# Designing a minibinder against a maple TF-B3 protein

A site that mixes oily side chains with charges and flexible loops poses a chemical problem: a binder must cover the nonpolar surface while replacing the water it strips from polar groups. Here a 68-residue helical minibinder faced such a site on a TF-B3 domain-containing protein from Acer. Nothing was measured experimentally; all structures and binding effects were computational predictions.

Target sequence: MSSWRDRMKKDELYAAMTLASFRLCVPRGRGTEDDDDLPPETRNFIESTLNGTCIASVMEKVLCKSDIDRNQNRLSFGVNKVKNEFLKTPEEVEKVETGLEVTVVQPCLEITPNVELRKRSKNDGRYSEFVLTGNWSEIVQNENNGLQKNKLVRLWSFRMGTDLCFALVKP

Starting binder: SEKEIFLKASKILLRMADRVKDKKIKKEAKKELKEKRKELKKGIKKDLEKVGEELRSILIKIILNMPN

The predicted pose of the binder on its target:
């Protein structure tokens, strides 16, 4: 059994549940406008069409061959590369061990449900990464997104109600 | 009080952080927790909702990086 909950003492679980009882996110005061590189069209779609909240930058990556390989079907990024933590509850942390379903807004602003977020450990637990899999292949195969090796992409997280979602954008 | 809750929770988080293998993450988490505890002990007026969110974010980072 590798659940983080099984590795916790009783008082640690109590602290985790107490902290989880606070609201999912406090409305952020604006970061500096200079740091907010989310395209206005994407922000408007998230906020106005999807009623999304809690928009935060996650990471940026230059896509490698493996990210666009249909057989590998995953976008990977290191846990240590995450700019703003997007998991908000211990339950979500537990679910990423086996797969947390998320919705992804594609660069073309189409919505892809049933993308699977997983956490994988490597190098005997010294390195951990997130992967987006499941319907990730649909995002890569959609020619309207223009995703290819060596393109820079940025990932943003947001919430539709309590549901974790991402938006993938091309700078 | 919320201050007492946060002081107790952050102390427990410091102990949990000791189990993180990644040295950079461990050091950053402990630094952040110590800073928040110092601010709370001094009674510096801050938005307690934001402190709660920050402590939860640190908790999640610790849990994600604890050994299996």
């Amino acid at each position: 059994m590798s659940s983080w909950r099984d590795r916790m003492k009783k008082d640690e679980l109590y602290a985790a549940m107490t902290l989880a009882s606070f609201r999912l996110c406090v409305p952020r005061g604006r970061g500096t406008e200079d740091d907010d590189d989310l395209p206005p069209e994407t922000r408007n779609f998230i906020e106005s069409t999807l009623n999304g909240t809690c928009i935060a930058s996650v990471m940026e990556k230059v896509l490698c061959k493996s990210d666009i390989d249909r057989n590998q079907n995953r976008l990977s990024f290191g846990v240590n590369k995450v700019k703003n933590e997007f998991l908000k509850t211990p339950e979500e942390v537990e679910k990423v061990e086996t797969g947390l379903e998320v919705t992804v807004v594609q660069p073309c602003l189409e919505i892809t449900p049933n993308v699977e977020l997983r956490k994988r450990s490597k190098n005997d637990g010294r390195y951990s990464e997130f992967v987006l899999t499941g319907n990730w292949s649909e995002i890569v195969q959609n020619e309207n997104n223009g995703l290819q090796k060596n393109k820079l992409v940025r990932l943003w997280s947001f919430r539709m109600g309590t549901d974790l979602c991402f938006a993938l954008v091309k700078p | 009080s919320e201050k007492e809750i946060f002081l107790k929770a952050s102390k427990i988080l410091l102990r949990m952080a000791d189990r993180v293998k990644d040295k950079k993450i461990k050091k950053e988490a402990k630094k952040e927790l110590k800073e928040k505890r110092k601010e709370l002990k001094k009674g510096i007026k801050k938005d307690l909702e934001k402190v709660g969110e920050e402590l939860r974010s640190i908790l999640i980072k610790i849990i994600l990086n604890m050994p299996n």

Each trial was compared with the working design, the best binder up to that point. Mutated residues always belonged to the binder.

## Tryptophan in place of Leu55, glutamine in place of Ile60, valine in place of Ile63

For predicted binding, these mutations together were detrimental. On the binder's third helix, Leu55 had touched target Leu19, Ile60 the target segment around Pro90, and Ile63 target Trp4 and Val93. The variant could not be placed reliably. Added bulk, added polarity or lost reach could each have been responsible.

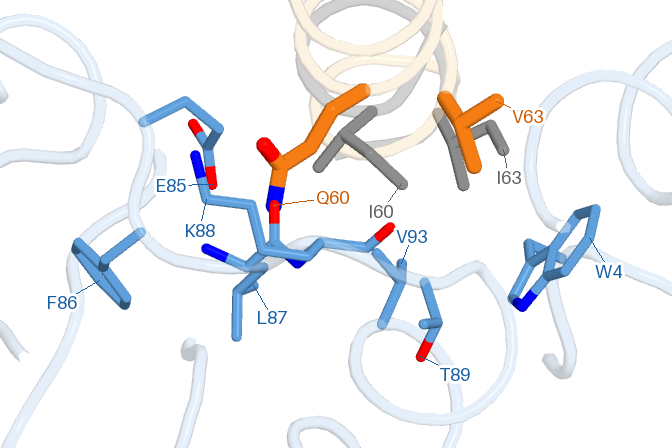
Valine in place of Ile63 and glutamine in place of Ile60 near target Trp4, Leu87 and Val93, with old side chains gray, new ones orange and target residues blue. Dashes in these pictures mark polar contacts in a single prediction; only those that persist from model to model count as bonds in the text.

## Lysine in place of Arg56

With lysine here, the complex was predicted to form less readily. Arg56, on the third helix, had hydrogen-bonded to the target backbone at Leu19, Phe22 through Leu24, and Lys88. The variant had no dependable binding geometry. Lysine kept the charge but probably could not reproduce the hydrogen bonds of arginine's broad guanidinium group.

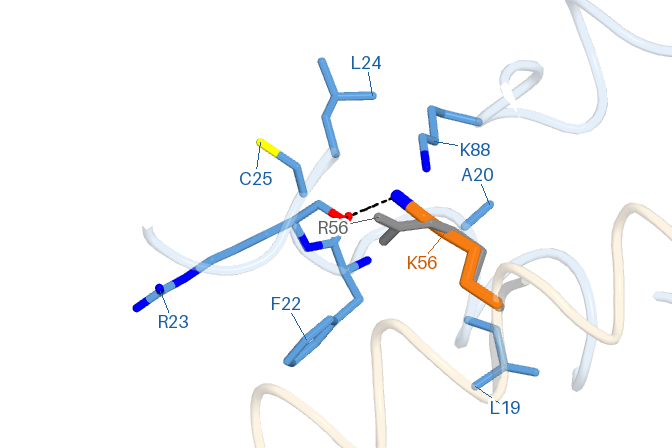
Lysine in place of Arg56, beside target Leu19, Phe22, Arg23 and Leu24.

## Valine in place of Leu59

Predicted binding with valine worsened. Leu59, a turn further along, had rested against target Ala16 and Leu19, whereas the variant's position remained uncertain. Shorter and less suited to helices, valine may have left that patch poorly covered.

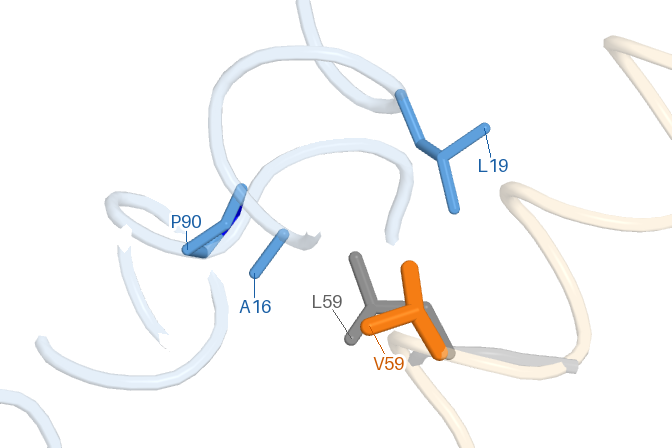
Valine in place of Leu59, near target Ala16 and Leu19.

## Phenylalanine in place of Glu2

As far as modelled binding went, phenylalanine was neutral. Glu2, on the first helix, had no lasting partner. The ring reached target Phe22, but binder Arg56 lost its packing against target Leu24. The mutation was not kept.

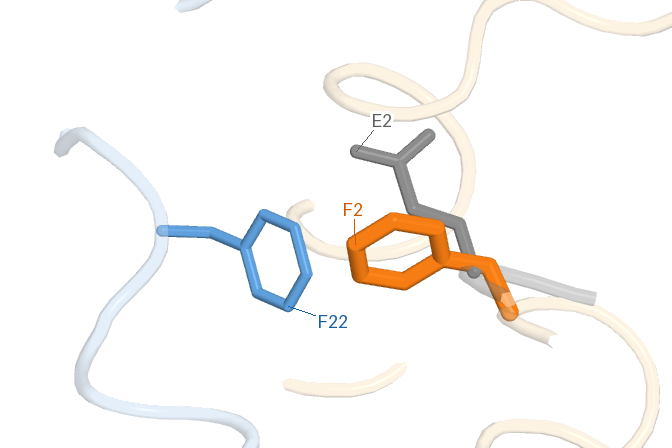
Phenylalanine in place of Glu2, beside target Phe22.

## Methionine in place of Ile63

Upon this mutation, the complex was predicted to form more readily. Methionine kept isoleucine's contact with target Trp4 and exchanged Val93 for Met8 and Pro90. Its longer, flexible chain probably fitted this nonpolar recess better. Met63 entered the working design.

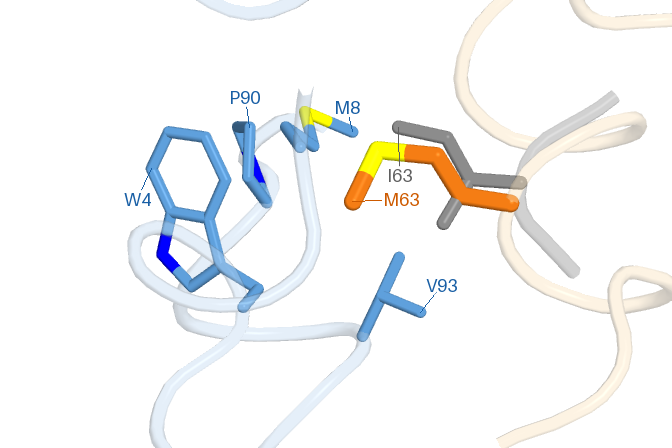
Methionine in place of Ile63, among target Trp4, Met8, Pro90 and Val93.

## Leucine in place of Arg56

Computed binding with leucine worsened greatly. It still touched target Leu19, but arginine's hydrogen bonds to the backbone of target Phe22, Arg23 and Leu24 disappeared. A hydrocarbon side chain presumably left those polar groups without a partner.

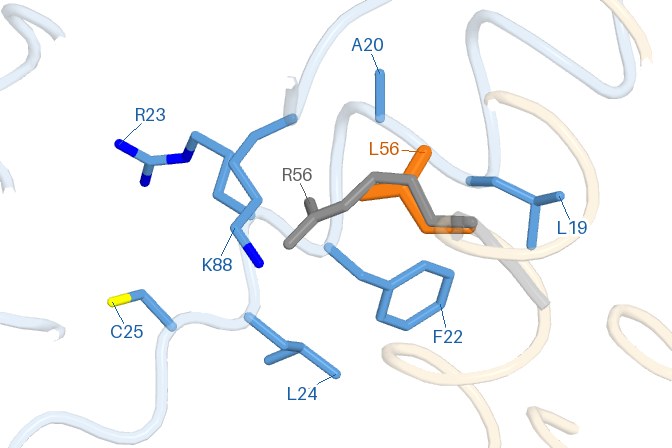
Leucine in place of Arg56, near target Leu19, Phe22 and Leu24.

## Valine in place of Asp22

For predicted binding, valine was highly detrimental, and no trustworthy complex emerged. Asp22, in the loop after the first helix, had only grazed target Arg126, so contacts did not explain the loss. Aspartate may have supported the loop's shape.

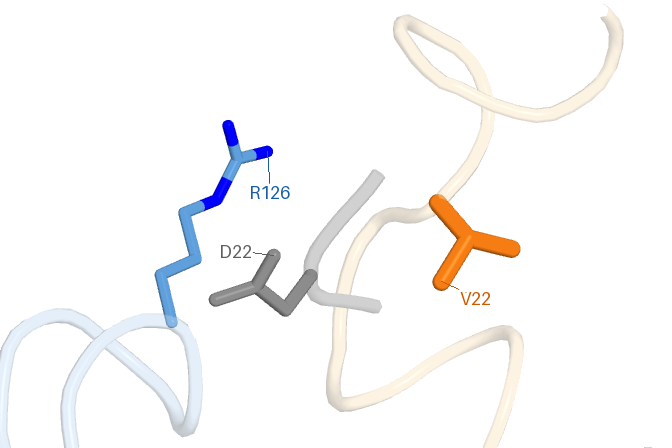
Valine in place of Asp22, near target Arg126.

## Tyrosine in place of Lys50, methionine in place of Leu55, leucine in place of Ile60

With these third-helix mutations, the complex was predicted to form far more readily. Lys50 had merely brushed target Val26; tyrosine lay against it and hydrogen-bonded to the backbone of target Pro27. Met55 retained the contact with target Leu19. Leu60 gave up target Glu85 and Leu87 and gained Pro90, keeping Lys88, Thr89 and Val93. Closer packing plausibly helped, although no single mutation could be credited. All were carried forward.

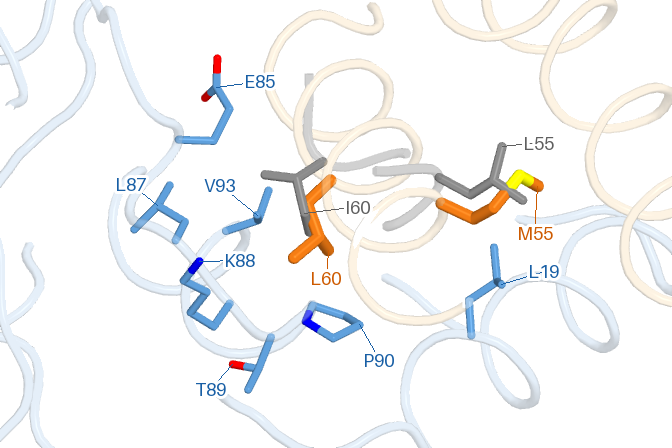
Leucine in place of Ile60 and methionine in place of Leu55, with target Leu19, Pro90 and Val93.

## Tyrosine in place of Asn65

Modelled binding with tyrosine held. Near the third helix's end, the ring settled against target Val79 and Ser128, which asparagine had scarcely reached. Meanwhile, binder Lys21 and Asp22 lost contacts with target Asp124 and Arg126, perhaps cancelling the gain. Asn65 stayed.

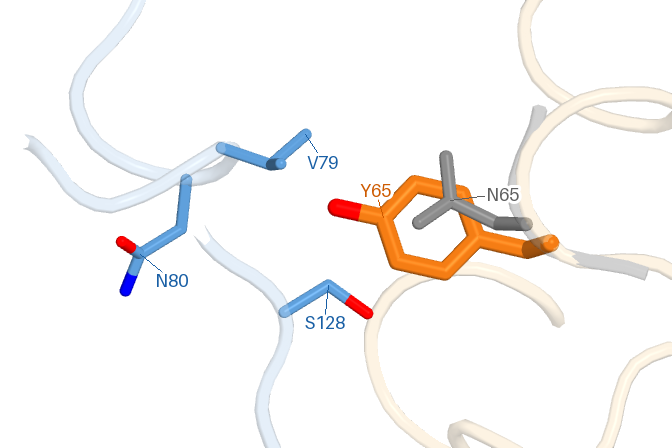
Tyrosine in place of Asn65, beside target Val79 and Ser128.

## Glutamate in place of Lys21

As far as predicted binding went, glutamate was strongly detrimental. From the binder's loop, Lys21 had formed a salt bridge and a backbone hydrogen bond with target Asp124. The variant found no reliable placement, probably because the charge reversal turned attraction into repulsion.

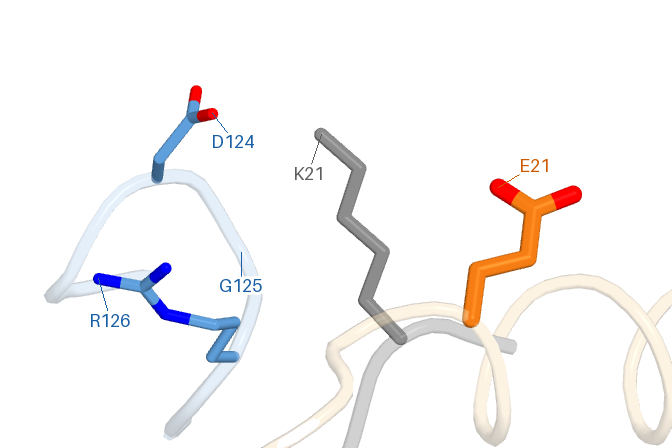
Glutamate in place of Lys21, near target Asp124 and Arg126.

## Glutamine in place of Glu53

Upon this mutation, the complex was predicted to form about as readily. Glu53, on the third helix, had paired with target Arg28 and Lys88. Glutamine instead hydrogen-bonded to the backbone of target Arg23 and Val26, apparently a fair exchange. Glu53 was retained.

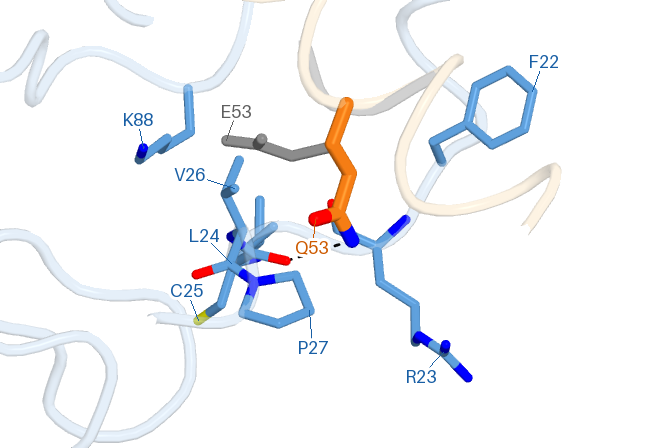
Glutamine in place of Glu53, beside target Arg23, Val26 and Lys88.

## Lysine in place of Glu53

Computed binding with lysine worsened sharply. The contact with target Val26 survived, but the salt bridges did not. Unlike glutamine, lysine made no compensating hydrogen bonds, and its charge probably repelled target Arg28 and Lys88.

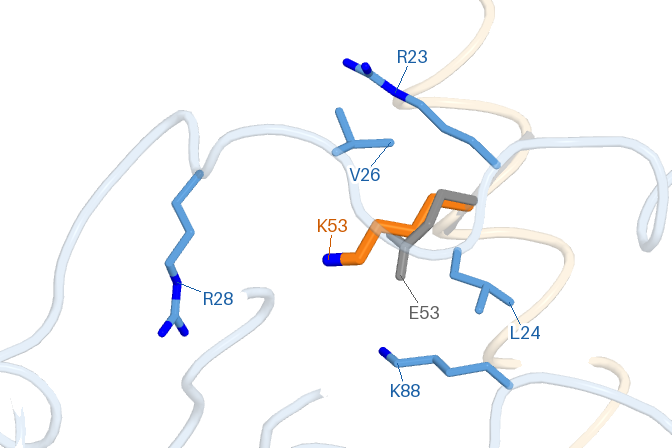
Lysine in place of Glu53, near target Val26, Arg28 and Lys88.

## Leucine in place of Arg56, alongside Tyr50, Met55 and Leu60

For predicted binding, leucine was again highly detrimental. Arginine had been linking the target backbone at Phe22 through Leu24 and at Lys88, and without it the binder's placement was unresolved. The updated neighbours apparently could not make up for those hydrogen bonds.

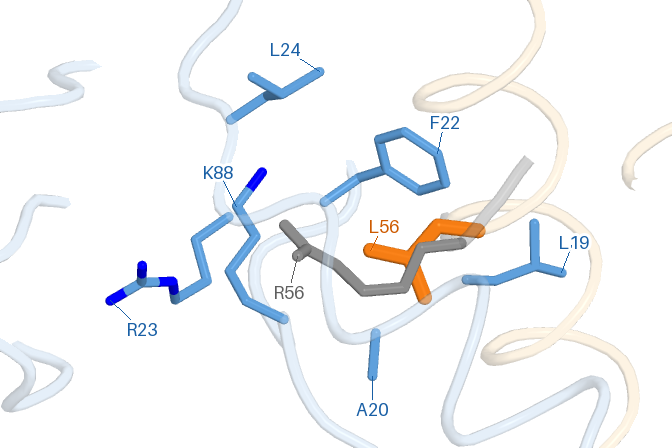
Leucine in place of Arg56, among target Leu19, Arg23, Leu24 and Lys88.

## Tyrosine in place of Phe6, isoleucine in place of Leu60, histidine in place of Asn65

With these mutations, the complex was predicted to form far less readily. On the first helix, Tyr6 kept phenylalanine's contact with target Phe22 but lost Leu19. Ile60 regained target Glu85 and Leu87, and His65 met target Val79. Elsewhere, binder Lys21 lost its hydrogen bond to target Asp124. The blame could not be apportioned.

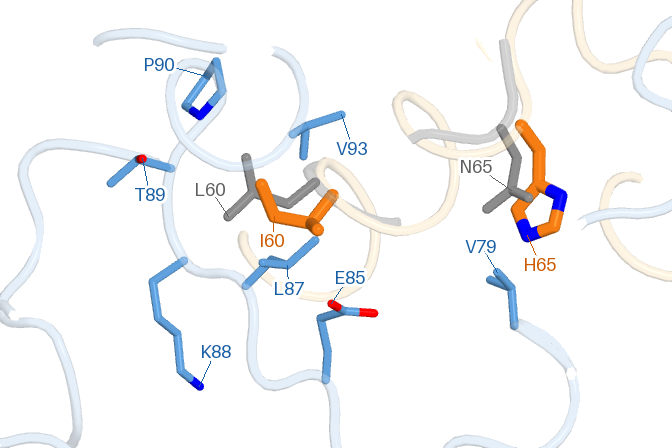
Isoleucine in place of Leu60 and histidine in place of Asn65, with target Val79, Leu87 and Val93.

## Tryptophan in place of Arg15, isoleucine in place of Leu60, methionine in place of Leu64

Modelled binding with this combination worsened greatly. Arg15, on the first helix, had formed salt bridges with target Asp11 and Glu12; tryptophan found no stable partner. Ile60 added target Leu87, while Met64 kept leucine's contacts except target Val79. The lost charge pairing was a plausible cause, but isoleucine at 60 also appeared in the preceding trial, and neither was tested alone.

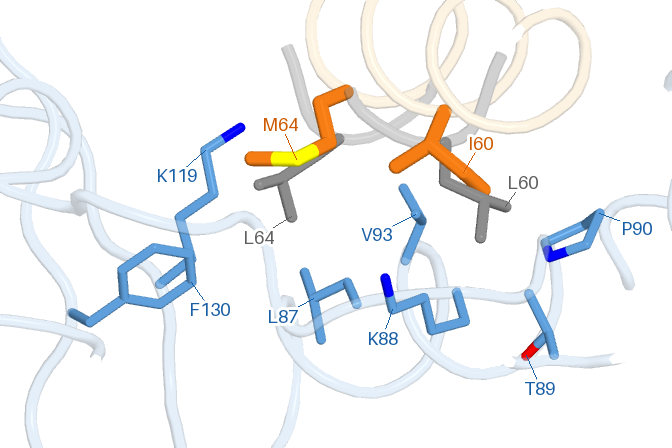
Methionine in place of Leu64 and isoleucine in place of Leu60, near target Leu87, Val93, Lys119 and Phe130.

## Glutamine in place of Val51

As far as predicted binding went, glutamine was beneficial. Neither side chain at this third-helix position consistently touched the target, although binder Leu48 now reached target Phe22. Any explanation was therefore indirect, perhaps glutamine's greater preference for helices. Gln51 was kept.

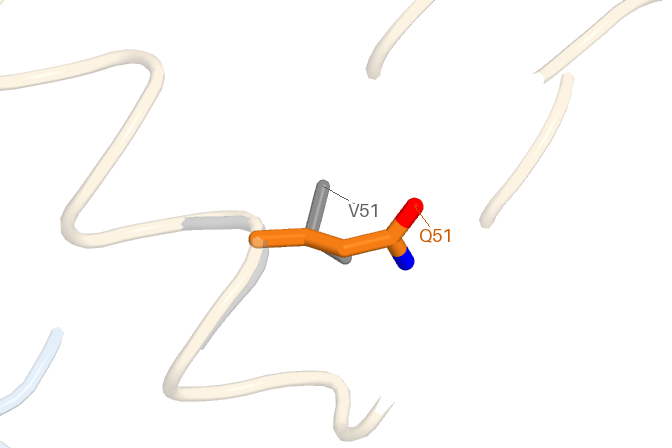
Glutamine in place of Val51, with no target residue close enough to be drawn.

## What the predictions favored

The best design carried Tyr50, Gln51, Met55, Leu60 and Met63. Its interface was modelled with confidence, and its predicted binding far exceeded that of the starting binder.

Final binder: SEKEIFLKASKILLRMADRVKDKKIKKEAKKELKEKRKELKKGIKKDLEYQGEEMRSILLKIMLNMPN

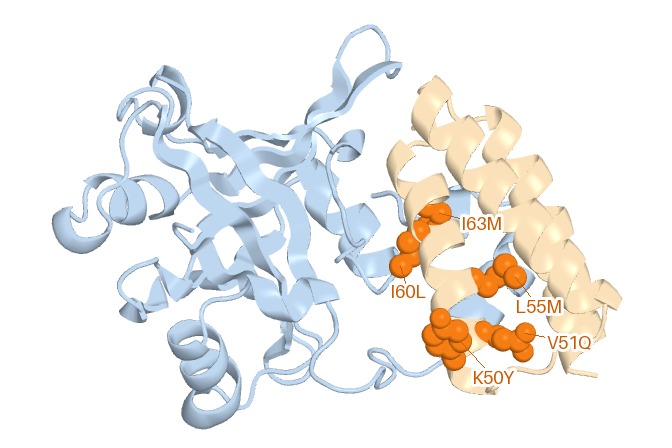
The final complex, with the target pale blue, the binder pale orange and side chains that differ from the start as orange spheres.

The predictions favored a third helix with long nonpolar side chains: Leu59 against target Ala16 and Leu19, and Met63 against target Trp4, Met8 and Pro90. Tyr50, Met55 and Leu60 were favored as a group, and glutamine helped at 51 without direct contact. Binder Phe6, Arg15 and Leu64 also lined the interface, although their individual worth remained untested.

Among polar positions, the models called for arginine at 56 to bond with the target's loop backbone, lysine at 21 facing target Asp124, and glutamate or glutamine at 53. They argued against reversing the charge at 21 or 53, putting lysine or leucine at 56, and introducing valine at 22 or 59. Extra aromatic contacts at 2 or 65 brought no predicted gain.